The target is NAD(P)H-quinone oxidoreductase subunit I, chloroplastic, from the Terrabacteria group.

Target sequence: MAKVTINEDACKGCGLCTTACPKGIVKIAEERLNVKGFRPAEVVDMDKCIGCAFCATICPDAVIKVEK

Starting antibody Fv, with its heavy (HC) and light (LC) chains each numbered sequentially: VH: EVQLLESGGGLVQPGGSLRLSCAASGFTFSNYRMSWVRQAPGKGLEWVSSIFRLDILTYYADSVKGRFTISRDNSKNTLYLQMNSLRAEDTAVYYCARTDRGIDQDEDDTPVWGQGTTVTVSS VL: QAVLTQPASLSASPGASASLTCTLRSGINVGVSIVYWYQQKPGSPPQYLLRYFSDSDKQQGSGVPSRFSGSKDASANAGILLISGLQSEDEADYYCMIEQPVYLVFGGGTKLTVL

Backbone model:
């Protein structure tokens, strides 16, 4: 089972990862803010993750880790 | 019915310019990544460019980078490809393609291609 | 090194099966790739056939006969398009495709001849 870990406190909420996910399961938090005032990325249905790491690859802040 | 219809192809001299359009219907255009794919005569399929639903996110094949510009007008459901400094190797059929899912969880993510528009670059 | 490699041609008899391979370059693991397949007949645009990630995560294109199916050969790092019960109308070019984070990658295509 693939697992995605996001360092939310370092995420600037740019949204690139949401466009890269082939399963549509990476979203920007609707209302939650991290300590820097950004809406962080989150995974909304981890069971659908295929482990491709596209989200981690596209992240300019390198805050996403994908474990297979 | 989901449809994509390309236009704007034609005969142009090397160094010239053309602007391709792709009219989209039957889906929520603004939710999708859109792509241009081309096929030179007798050759295979080659990805040219993509524009994401965040329309500042544009990407290009190395062979066209700096010469081609992809854009979209979501109010008109239209995808564009501005082609400048055209070369003979740009001669191809250009396809508009929807190759990614929308962001709505009920949205159809089946790939859709247009019929293509022909660009011929020759003296 | 090509990212996706397909044999240039393949021949098979009517009623037989054809197994079309799409081999991914070293460094791209087929096990975490969604493999898309397209059919193209002369003078026509590519037509979507199916995509395959796993037996529980796959999609048949609308109107595509069930004799077309996808699979993977993990030991060969390859996607597979199987066409069973070959018919003369199956004679076409077949392309595989995978997505990368910001671009699409196509194989070179296989020309299937039914004879």
């Amino acid at each position: 089972m693939a697992k995605v870990t996001i360092n939310e406190d370092a995420c600037k909420g740019c949204g690139l990862c949401t466009t890269a996910c082939p399963k549509g399961i990476v979203k920007i938090a609707e209302e939650r803010l991290n300590v820097k005032g950004f809406r962080p990325a989150e995974v909304v249905d981890m069971d659908k993750c295929i482990g491709c790491a596209f989200c981690a690859t596209i992240c300019p802040d390198a805050v996403i880790k994908v474990e297979k | 019915e989901v449809q994509l219809l390309e236009s704007g192809g034609g005969l142009v001299q090397p160094g010239g310019s053309l602007r391709l359009s792709c009219a989209a219907s039957g889906f929520t255009f603004s939710n999708y990544r859109m792509s241009w794919v081309r096929q030179a005569p007798g050759k295979g399929l080659e990805w040219v460019s993509s524009i994401f639903r965040l329309d500042i996110l544009t990407y290009y094949a190395d062979s066209v980078k700096g010469r081609f510009t992809i854009s979209r007008d979501n109010s008109k459901n239209t995808l564009y490809l501005q082609m400048n400094s055209l070369r003979a190797e740009d001669t191809a059929v250009y396809y508009c393609a929807r190759t990614d899912r929308g962001i709505d969880q009920d949205e159809d993510d089946t790939p859709v291609w247009g019929q293509g528009t022909t660009v011929t670059v020759s003296s | 090194q090509a990212v996706l490699t397909q044999p240039a041609s393949l021949s098979a008899s009517p009623g037989a099966s054809a197994s079309l391979t799409c081999t991914l370059r070293s460094g791209i693991n087929v096990g975490v790739s969604i493999v898309y397949w397209y059919q193209q007949k002369p003078g026509s645009p590519p037509q979507y056939l199916l995509r395959y990630f796993s037996d529980s995560d796959k999609q048949q294109g609308s109107g595509v006969p069930s004799r077309f199916s996808g699979s993977k050969d993990a030991s060969a790092n390859a996607g597979i398009l199987l066409i069973s019960g070959l018919q003369s109308e199956d004679e076409a070019d077949y392309y595989c495709m995978i997505e990368q984070p910001v671009y699409l990658v196509f194989g070179g295509g296989t020309k299937l001849t039914v004879l």

However plausible they look, the structures and binding effects here are computed predictions, not measurements.

Round 1 tries HC F52Y/I103L with LC Q100N, and predicted binding is worse than that of the starting design, our baseline. The changes add a hydroxyl in CDR-H2, move a branch point in CDR-H3 and shorten an amide side chain in CDR-L3. Neither design can be placed reliably on the target, so contacts cannot explain the loss.

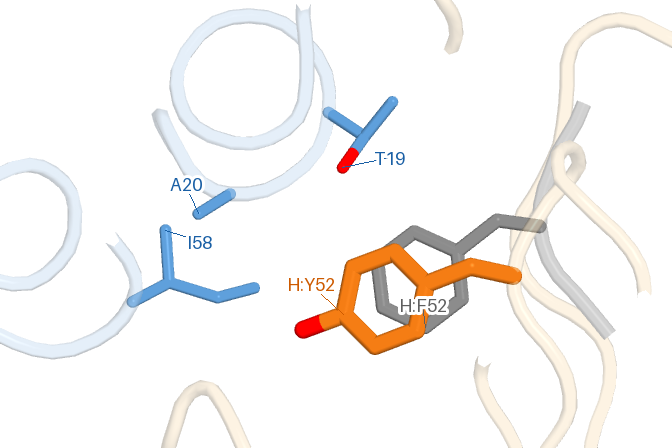
HC F52Y near target T19, A20 and I58, with the old side chain gray, the new one orange and target residues blue. Dashes in these pictures mark polar contacts in a single prediction; the text follows the consensus of the predictions, so the two can differ.

In round 2, with LC D57H present, modelled binding appears diminished. A negative charge in CDR-L2 gives way to a mostly neutral ring, but there is still no dependable pose in which to look for its partner. The starting design remains the baseline.

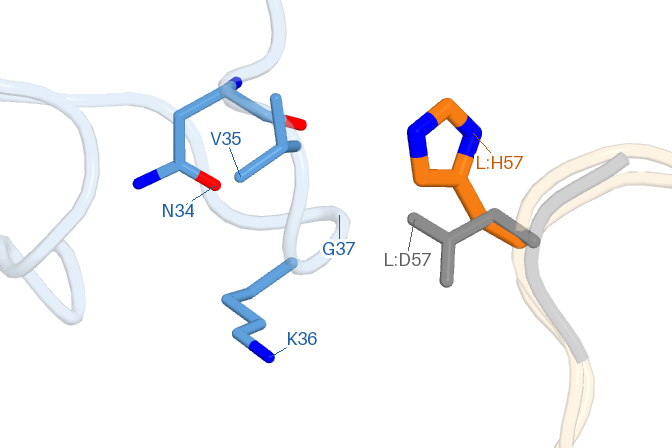
LC D57H with target N34, V35, K36 and G37, the old binder laid onto the new pose.

The short version for round 3, LC P101V: better predicted binding. The antibody now takes up a credible pose, with the CDR-L3 valine resting against target F54, T57 and I58. A small nonpolar side chain plausibly suits this largely hydrophobic helical patch, though removing proline may also alter the loop. This variant becomes the baseline.

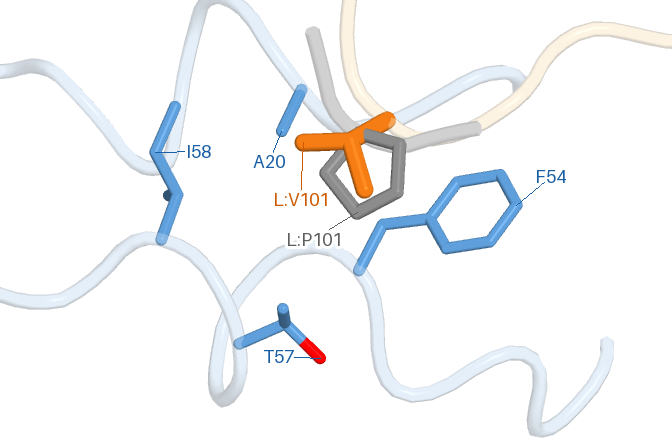
LC P101V beside target A20, F54, T57 and I58.

Introduced into the baseline in round 4, HC R33H/I103D with LC V101P produces a predicted gain in binding. In CDR-H1, HC H33 keeps the arginine's hydrogen bond to the backbone of target T19 and adds packing against that residue. HC D103 retains the isoleucine's backbone hydrogen bond to target K27. The restored LC proline touches target F54 and T57 but gives up I58, and HC R101 stops leaning on target K23.

Because the LC is back to its starting sequence, the advantage over the start belongs to the HC pair, although we cannot divide it between them. All three changes carry forward.

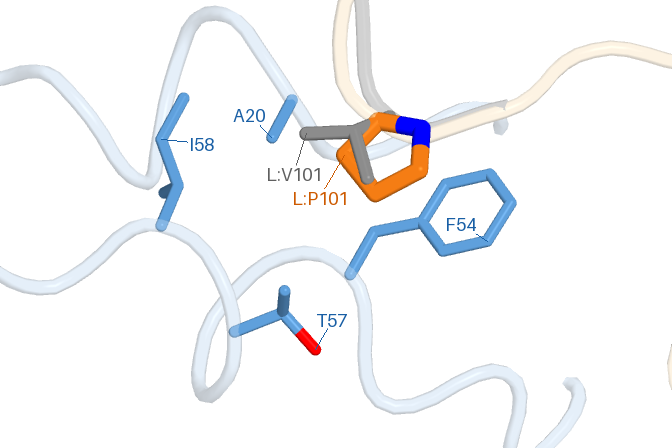
LC V101P beside target A20, F54, T57 and I58.

The round 5 sequence, containing HC R53Y/Q105D and LC V102F, is predicted to bind more loosely. In CDR-H2, tyrosine keeps contact with target T19 but loses the arginine's hydrogen bonds to target T18. HC Q105 had lain against target I25 and bonded backbone to backbone with G24, whereas the aspartate makes no lasting contact. LC F102 meets target I58 more fully than valine did, apparently too little compensation, and the baseline stays.

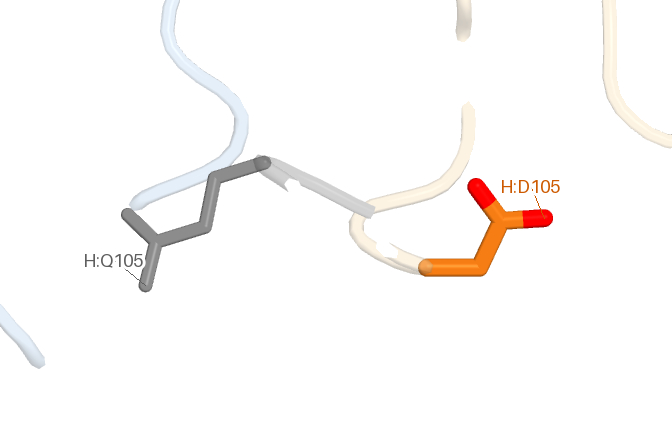
HC Q105D, the old binder laid onto the new pose, with no target residue near enough to draw.

Predicted binding after round 6, HC F52Y/Q105P with LC V32N, is far worse than the baseline's. The variant has no reliable pose, so we can only consider what was at stake. HC F52 sat against target T19, and LC V32 in CDR-L1 against target G51, C52 and K68; both become more polar. Proline at HC 105 removes a backbone NH and restricts the loop, which could disturb its bond to target G24.

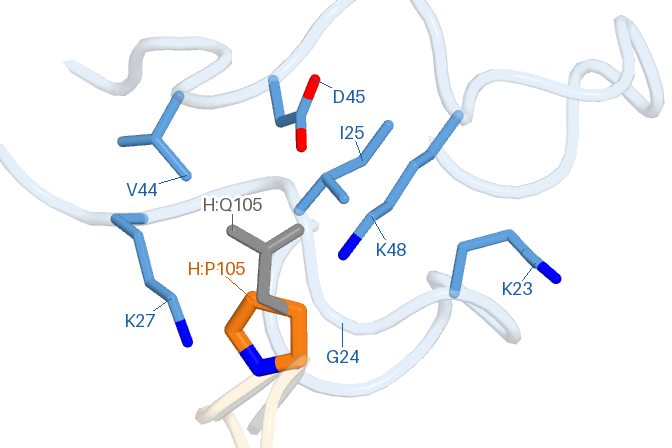
HC Q105P with target K23, G24, I25, K27 and nearby residues.

With LC V32F/I34A/E99D in round 7, computed binding appears greatly diminished, and the pose becomes uncertain. In the baseline, LC V32 and I34 cover the target loop from I50 to C52, while LC E99 only grazes target P22 and F54. Phenylalanine might crowd that loop and alanine might leave a gap beside it, but neither is tested alone.

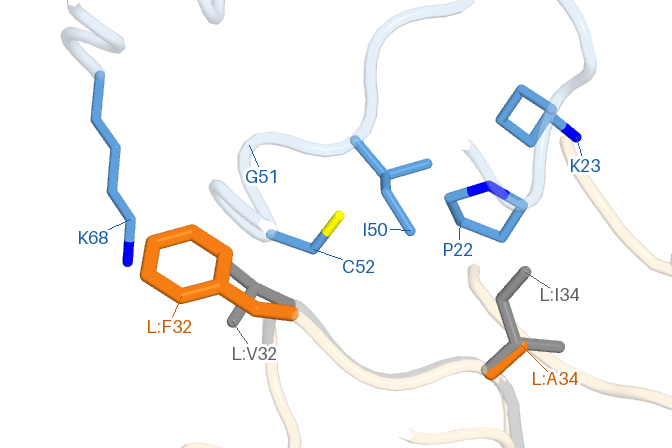
LC V32F/I34A laid onto the earlier pose, with target residues including I50, G51, C52 and K68.

Round 8, HC R101Q with LC F53L/P101R, comes down to much worse predicted binding. HC R101 had donated hydrogen bonds to the backbone of target T19 and A20, LC F53 had rested on target I50, and LC P101 on target F54 and T57. No trustworthy pose remains for comparison. A long, charged arginine seems a poor match for the patch that accepted proline and valine, though the other changes may contribute.

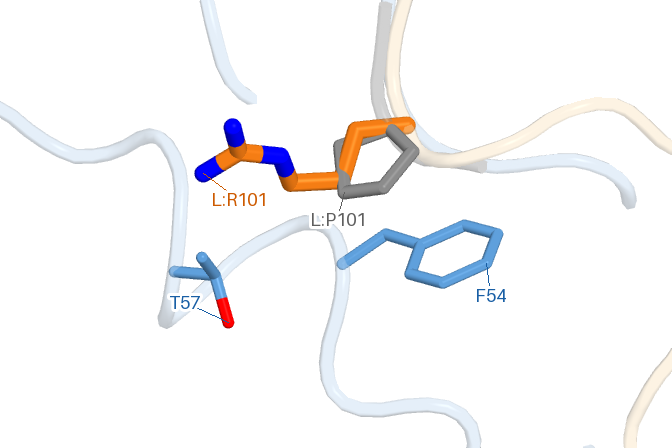
LC P101R beside target F54 and T57.

Introduced in round 9, HC L54E/Q105N with LC D57Y produces a large loss in modelled binding and leaves the placement unresolved. Glutamate puts a charge where HC L54 touched target T19, and asparagine shortens the side chain beside target I25. Tyrosine cannot make the salt bridge that LC D57 forms with target K23. That pairing might also account for round 2, where the aspartate alone was replaced.

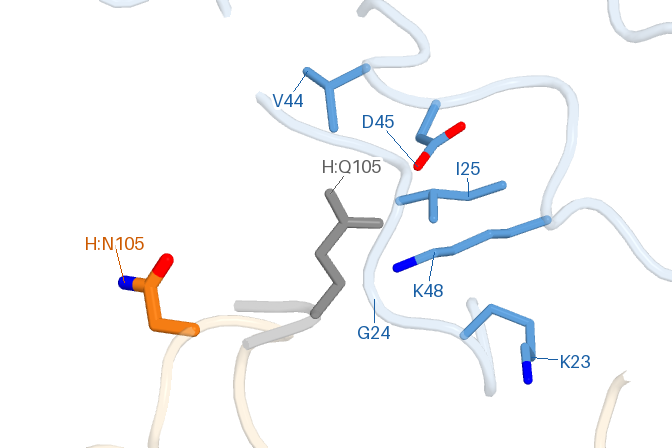
HC Q105N laid onto the earlier pose, with target residues including K23, G24, I25 and K48.

The round 10 sequence, carrying HC R101N/D103N and LC F53Y, is expected to bind more loosely. HC N101 loses the arginine's bonds to target T19 and A20 and finds no stable partner. HC N103 merely brushes target G24, with the bond to K27 gone. LC Y53 keeps its packing on target I50 and adds hydrogen bonds to that residue's backbone and to target K68. These additions seem unable to offset a loosened CDR-H3, and the round 4 design remains the baseline.

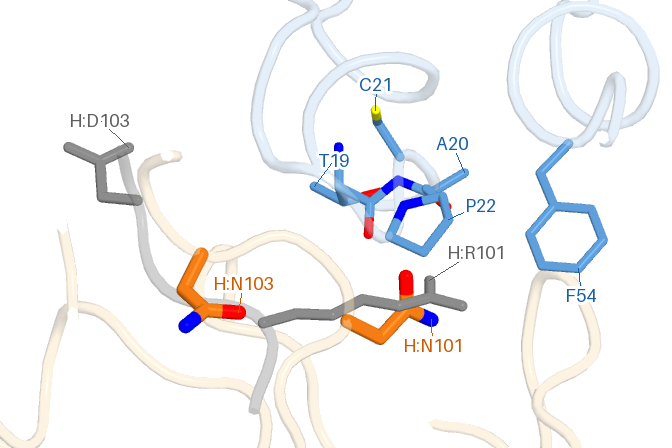
HC R101N/D103N with target T19, A20, C21, P22 and F54.

After round 11, HC F52K/R101H with LC F53M, predicted binding is far better than the baseline's. HC K52 still lies against target T19, as phenylalanine did, and now also hydrogen bonds to its backbone. Lysine can do both because it has a hydrocarbon stem and a donor at its tip. HC H101 trades the arginine's contacts with target T19 and A20 for packing against P22 and K23 and a bond to the G24 backbone. LC M53 preserves the nonpolar contact with target I50.

One reading is that lysine takes over at target T19 while histidine engages the adjoining loop, but no change is isolated. All three enter the baseline.

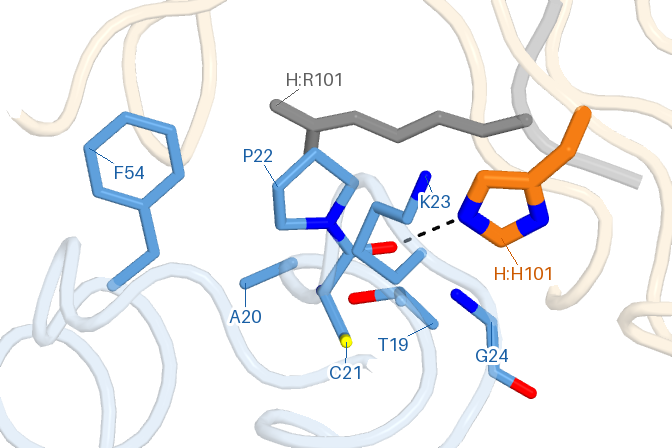
HC R101H with target T19 through G24 and F54.

In the presence of HC R53W/D100P/H101F in round 12, modelled binding appears diminished. Tryptophan exchanges the hydrogen bond to target T18 for packing on T19, echoing the tyrosine of round 5. Phenylalanine lacks histidine's ring nitrogens, loses the bond to target G24 and only skims T19, C21 and P22. HC 100 has no persistent contact before or after, so any effect of proline is probably indirect. HC L57 also replaces HC L54 against target T19. None of this is kept.

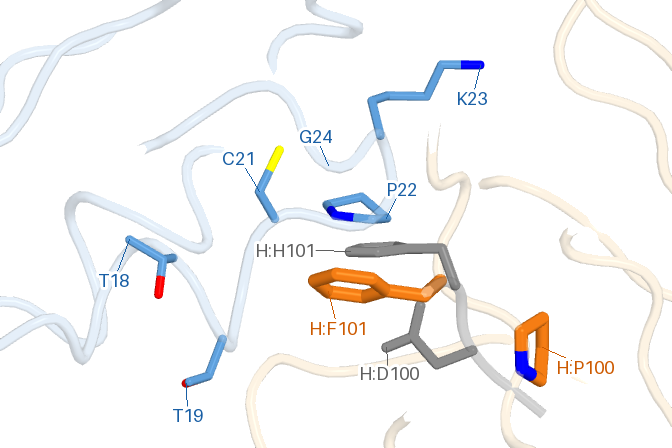
HC D100P/H101F with target T18, T19 and C21 through G24.

The short version for round 13, HC H101Q: about the same predicted binding. Glutamine nestles against target P22, K23 and G24 without histidine's hydrogen bond. Meanwhile HC L57 gains contact with target T19, and HC Q105 bonds to target K48. The histidine's bond therefore seems dispensable, or at least replaceable. This also casts suspicion on the LC changes in round 8, although the background differed there. The baseline keeps histidine.

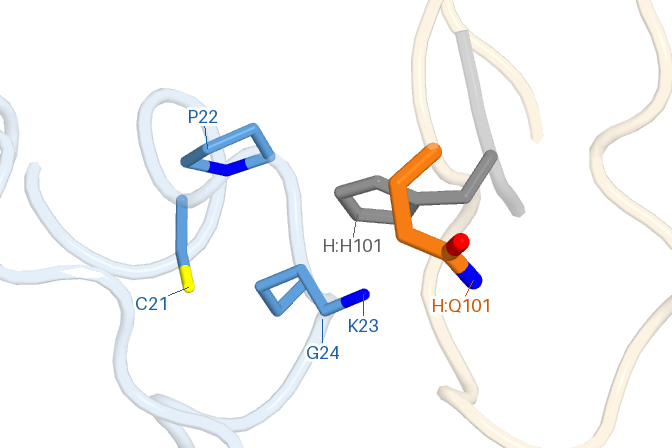
HC H101Q beside target C21, P22, K23 and G24.

Introduced into the baseline in round 14, HC R53H with LC V32H/D57W produces a steep predicted loss in binding, with no dependable pose. Histidine may be too short to reach target T18 from HC 53, and too bulky at LC 32 beside target G51 and C52. Tryptophan removes the charge that paired with target K23. Any of these could contribute.

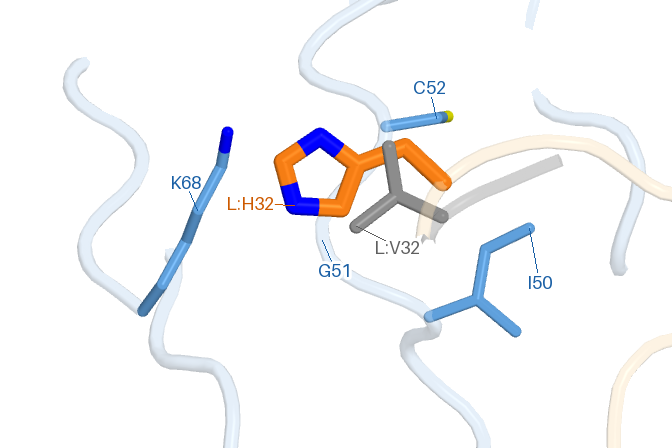
LC V32H laid onto the earlier pose, with target I50, G51, C52 and K68.

The round 15 sequence, containing LC V32I/I34M/P101Y, is predicted to bind far more loosely and cannot be placed with confidence. LC V32 and I34 had fitted against target I50, G51 and C52, and LC P101 against target F54 and T57. The replacements remain largely hydrophobic but are longer or bulkier, suggesting that shape matters on this side of the interface.

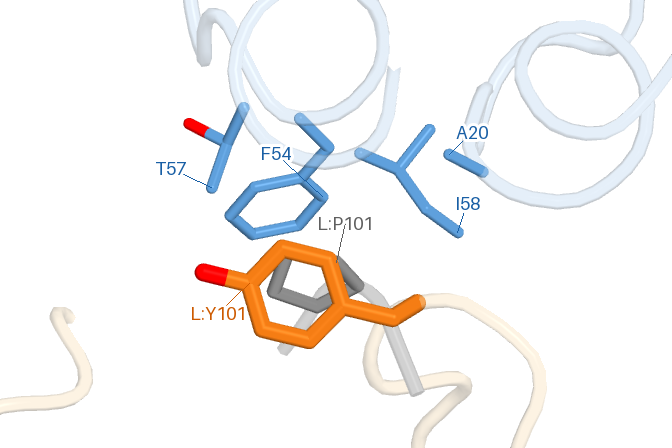
LC P101Y beside target A20, F54, T57 and I58.

Predicted binding after round 16, HC K52Y/H101L with LC Q100N, is far worse than the baseline's, again without a reliable pose. The changes remove the lysine amine near target T19 and put a purely nonpolar side chain where histidine bonded to target G24. LC Q100 only grazed target F54, which makes the HC changes likelier culprits, although LC Q100N also featured in the loss of round 1.

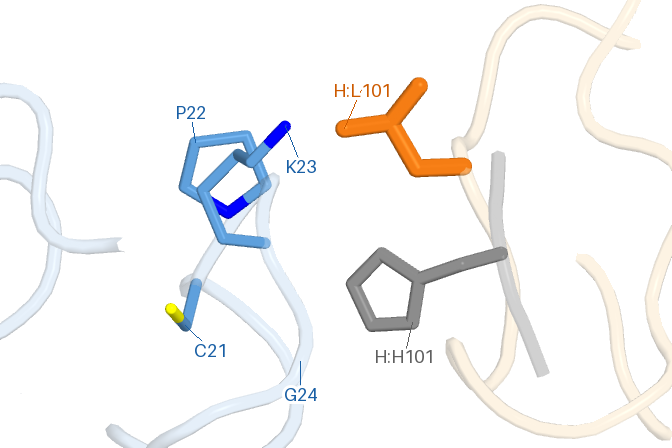
HC H101L beside target C21, P22, K23 and G24.

The best design of the series comes from round 11 and differs from the start by HC R33H/F52K/R101H/I103D and LC F53M. Its predicted binding is far better than the start's, and its interface is modelled with moderate confidence.

Final sequence: VH: EVQLLESGGGLVQPGGSLRLSCAASGFTFSNYHMSWVRQAPGKGLEWVSSIKRLDILTYYADSVKGRFTISRDNSKNTLYLQMNSLRAEDTAVYYCARTDHGDDQDEDDTPVWGQGTTVTVSS VL: QAVLTQPASLSASPGASASLTCTLRSGINVGVSIVYWYQQKPGSPPQYLLRYMSDSDKQQGSGVPSRFSGSKDASANAGILLISGLQSEDEADYYCMIEQPVYLVFGGGTKLTVL

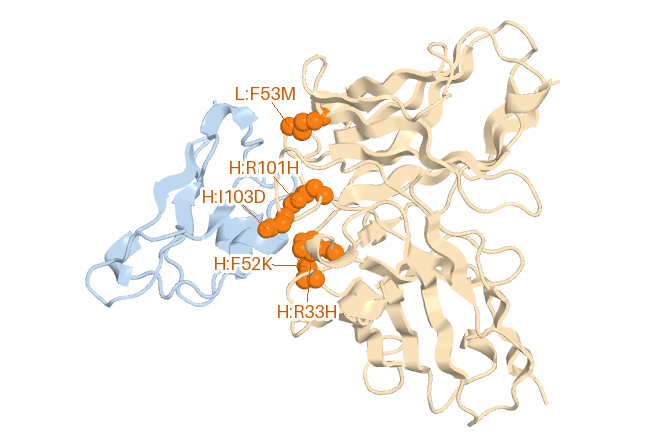
The whole final complex, with the target pale blue, the binder pale orange and side chains that differ from the start as orange spheres.

The predictions favor a binder that surrounds target T18 and T19 with hydrogen bond donors and close packing. HC H33 and K52 supply both at T19, HC R53 bonds to T18, and HC L54 and L57 add nonpolar contact with target T19 and L16, respectively. Along the target loop from P22 to G24, they favor a polar side chain that also packs well at HC 101, either histidine or glutamine. Nearby, HC Q105 rests against target G24 and HC D103 makes a backbone bond to target K27.

On the LC, the predictions favor an acidic D57 opposite target K23, nonpolar V32, I34 and M53 around target I50 to C52, and a compact proline or valine at LC 101 against target F54 and T57. They disfavor losing the charge at LC 57, placing aromatic rings at HC 53, making HC 101 purely hydrophobic, replacing HC Q105 with shorter residues or proline, and enlarging LC 32 or 101. Apart from LC 57, these cautions rest entirely on changes made in combination, so treat each as an inference.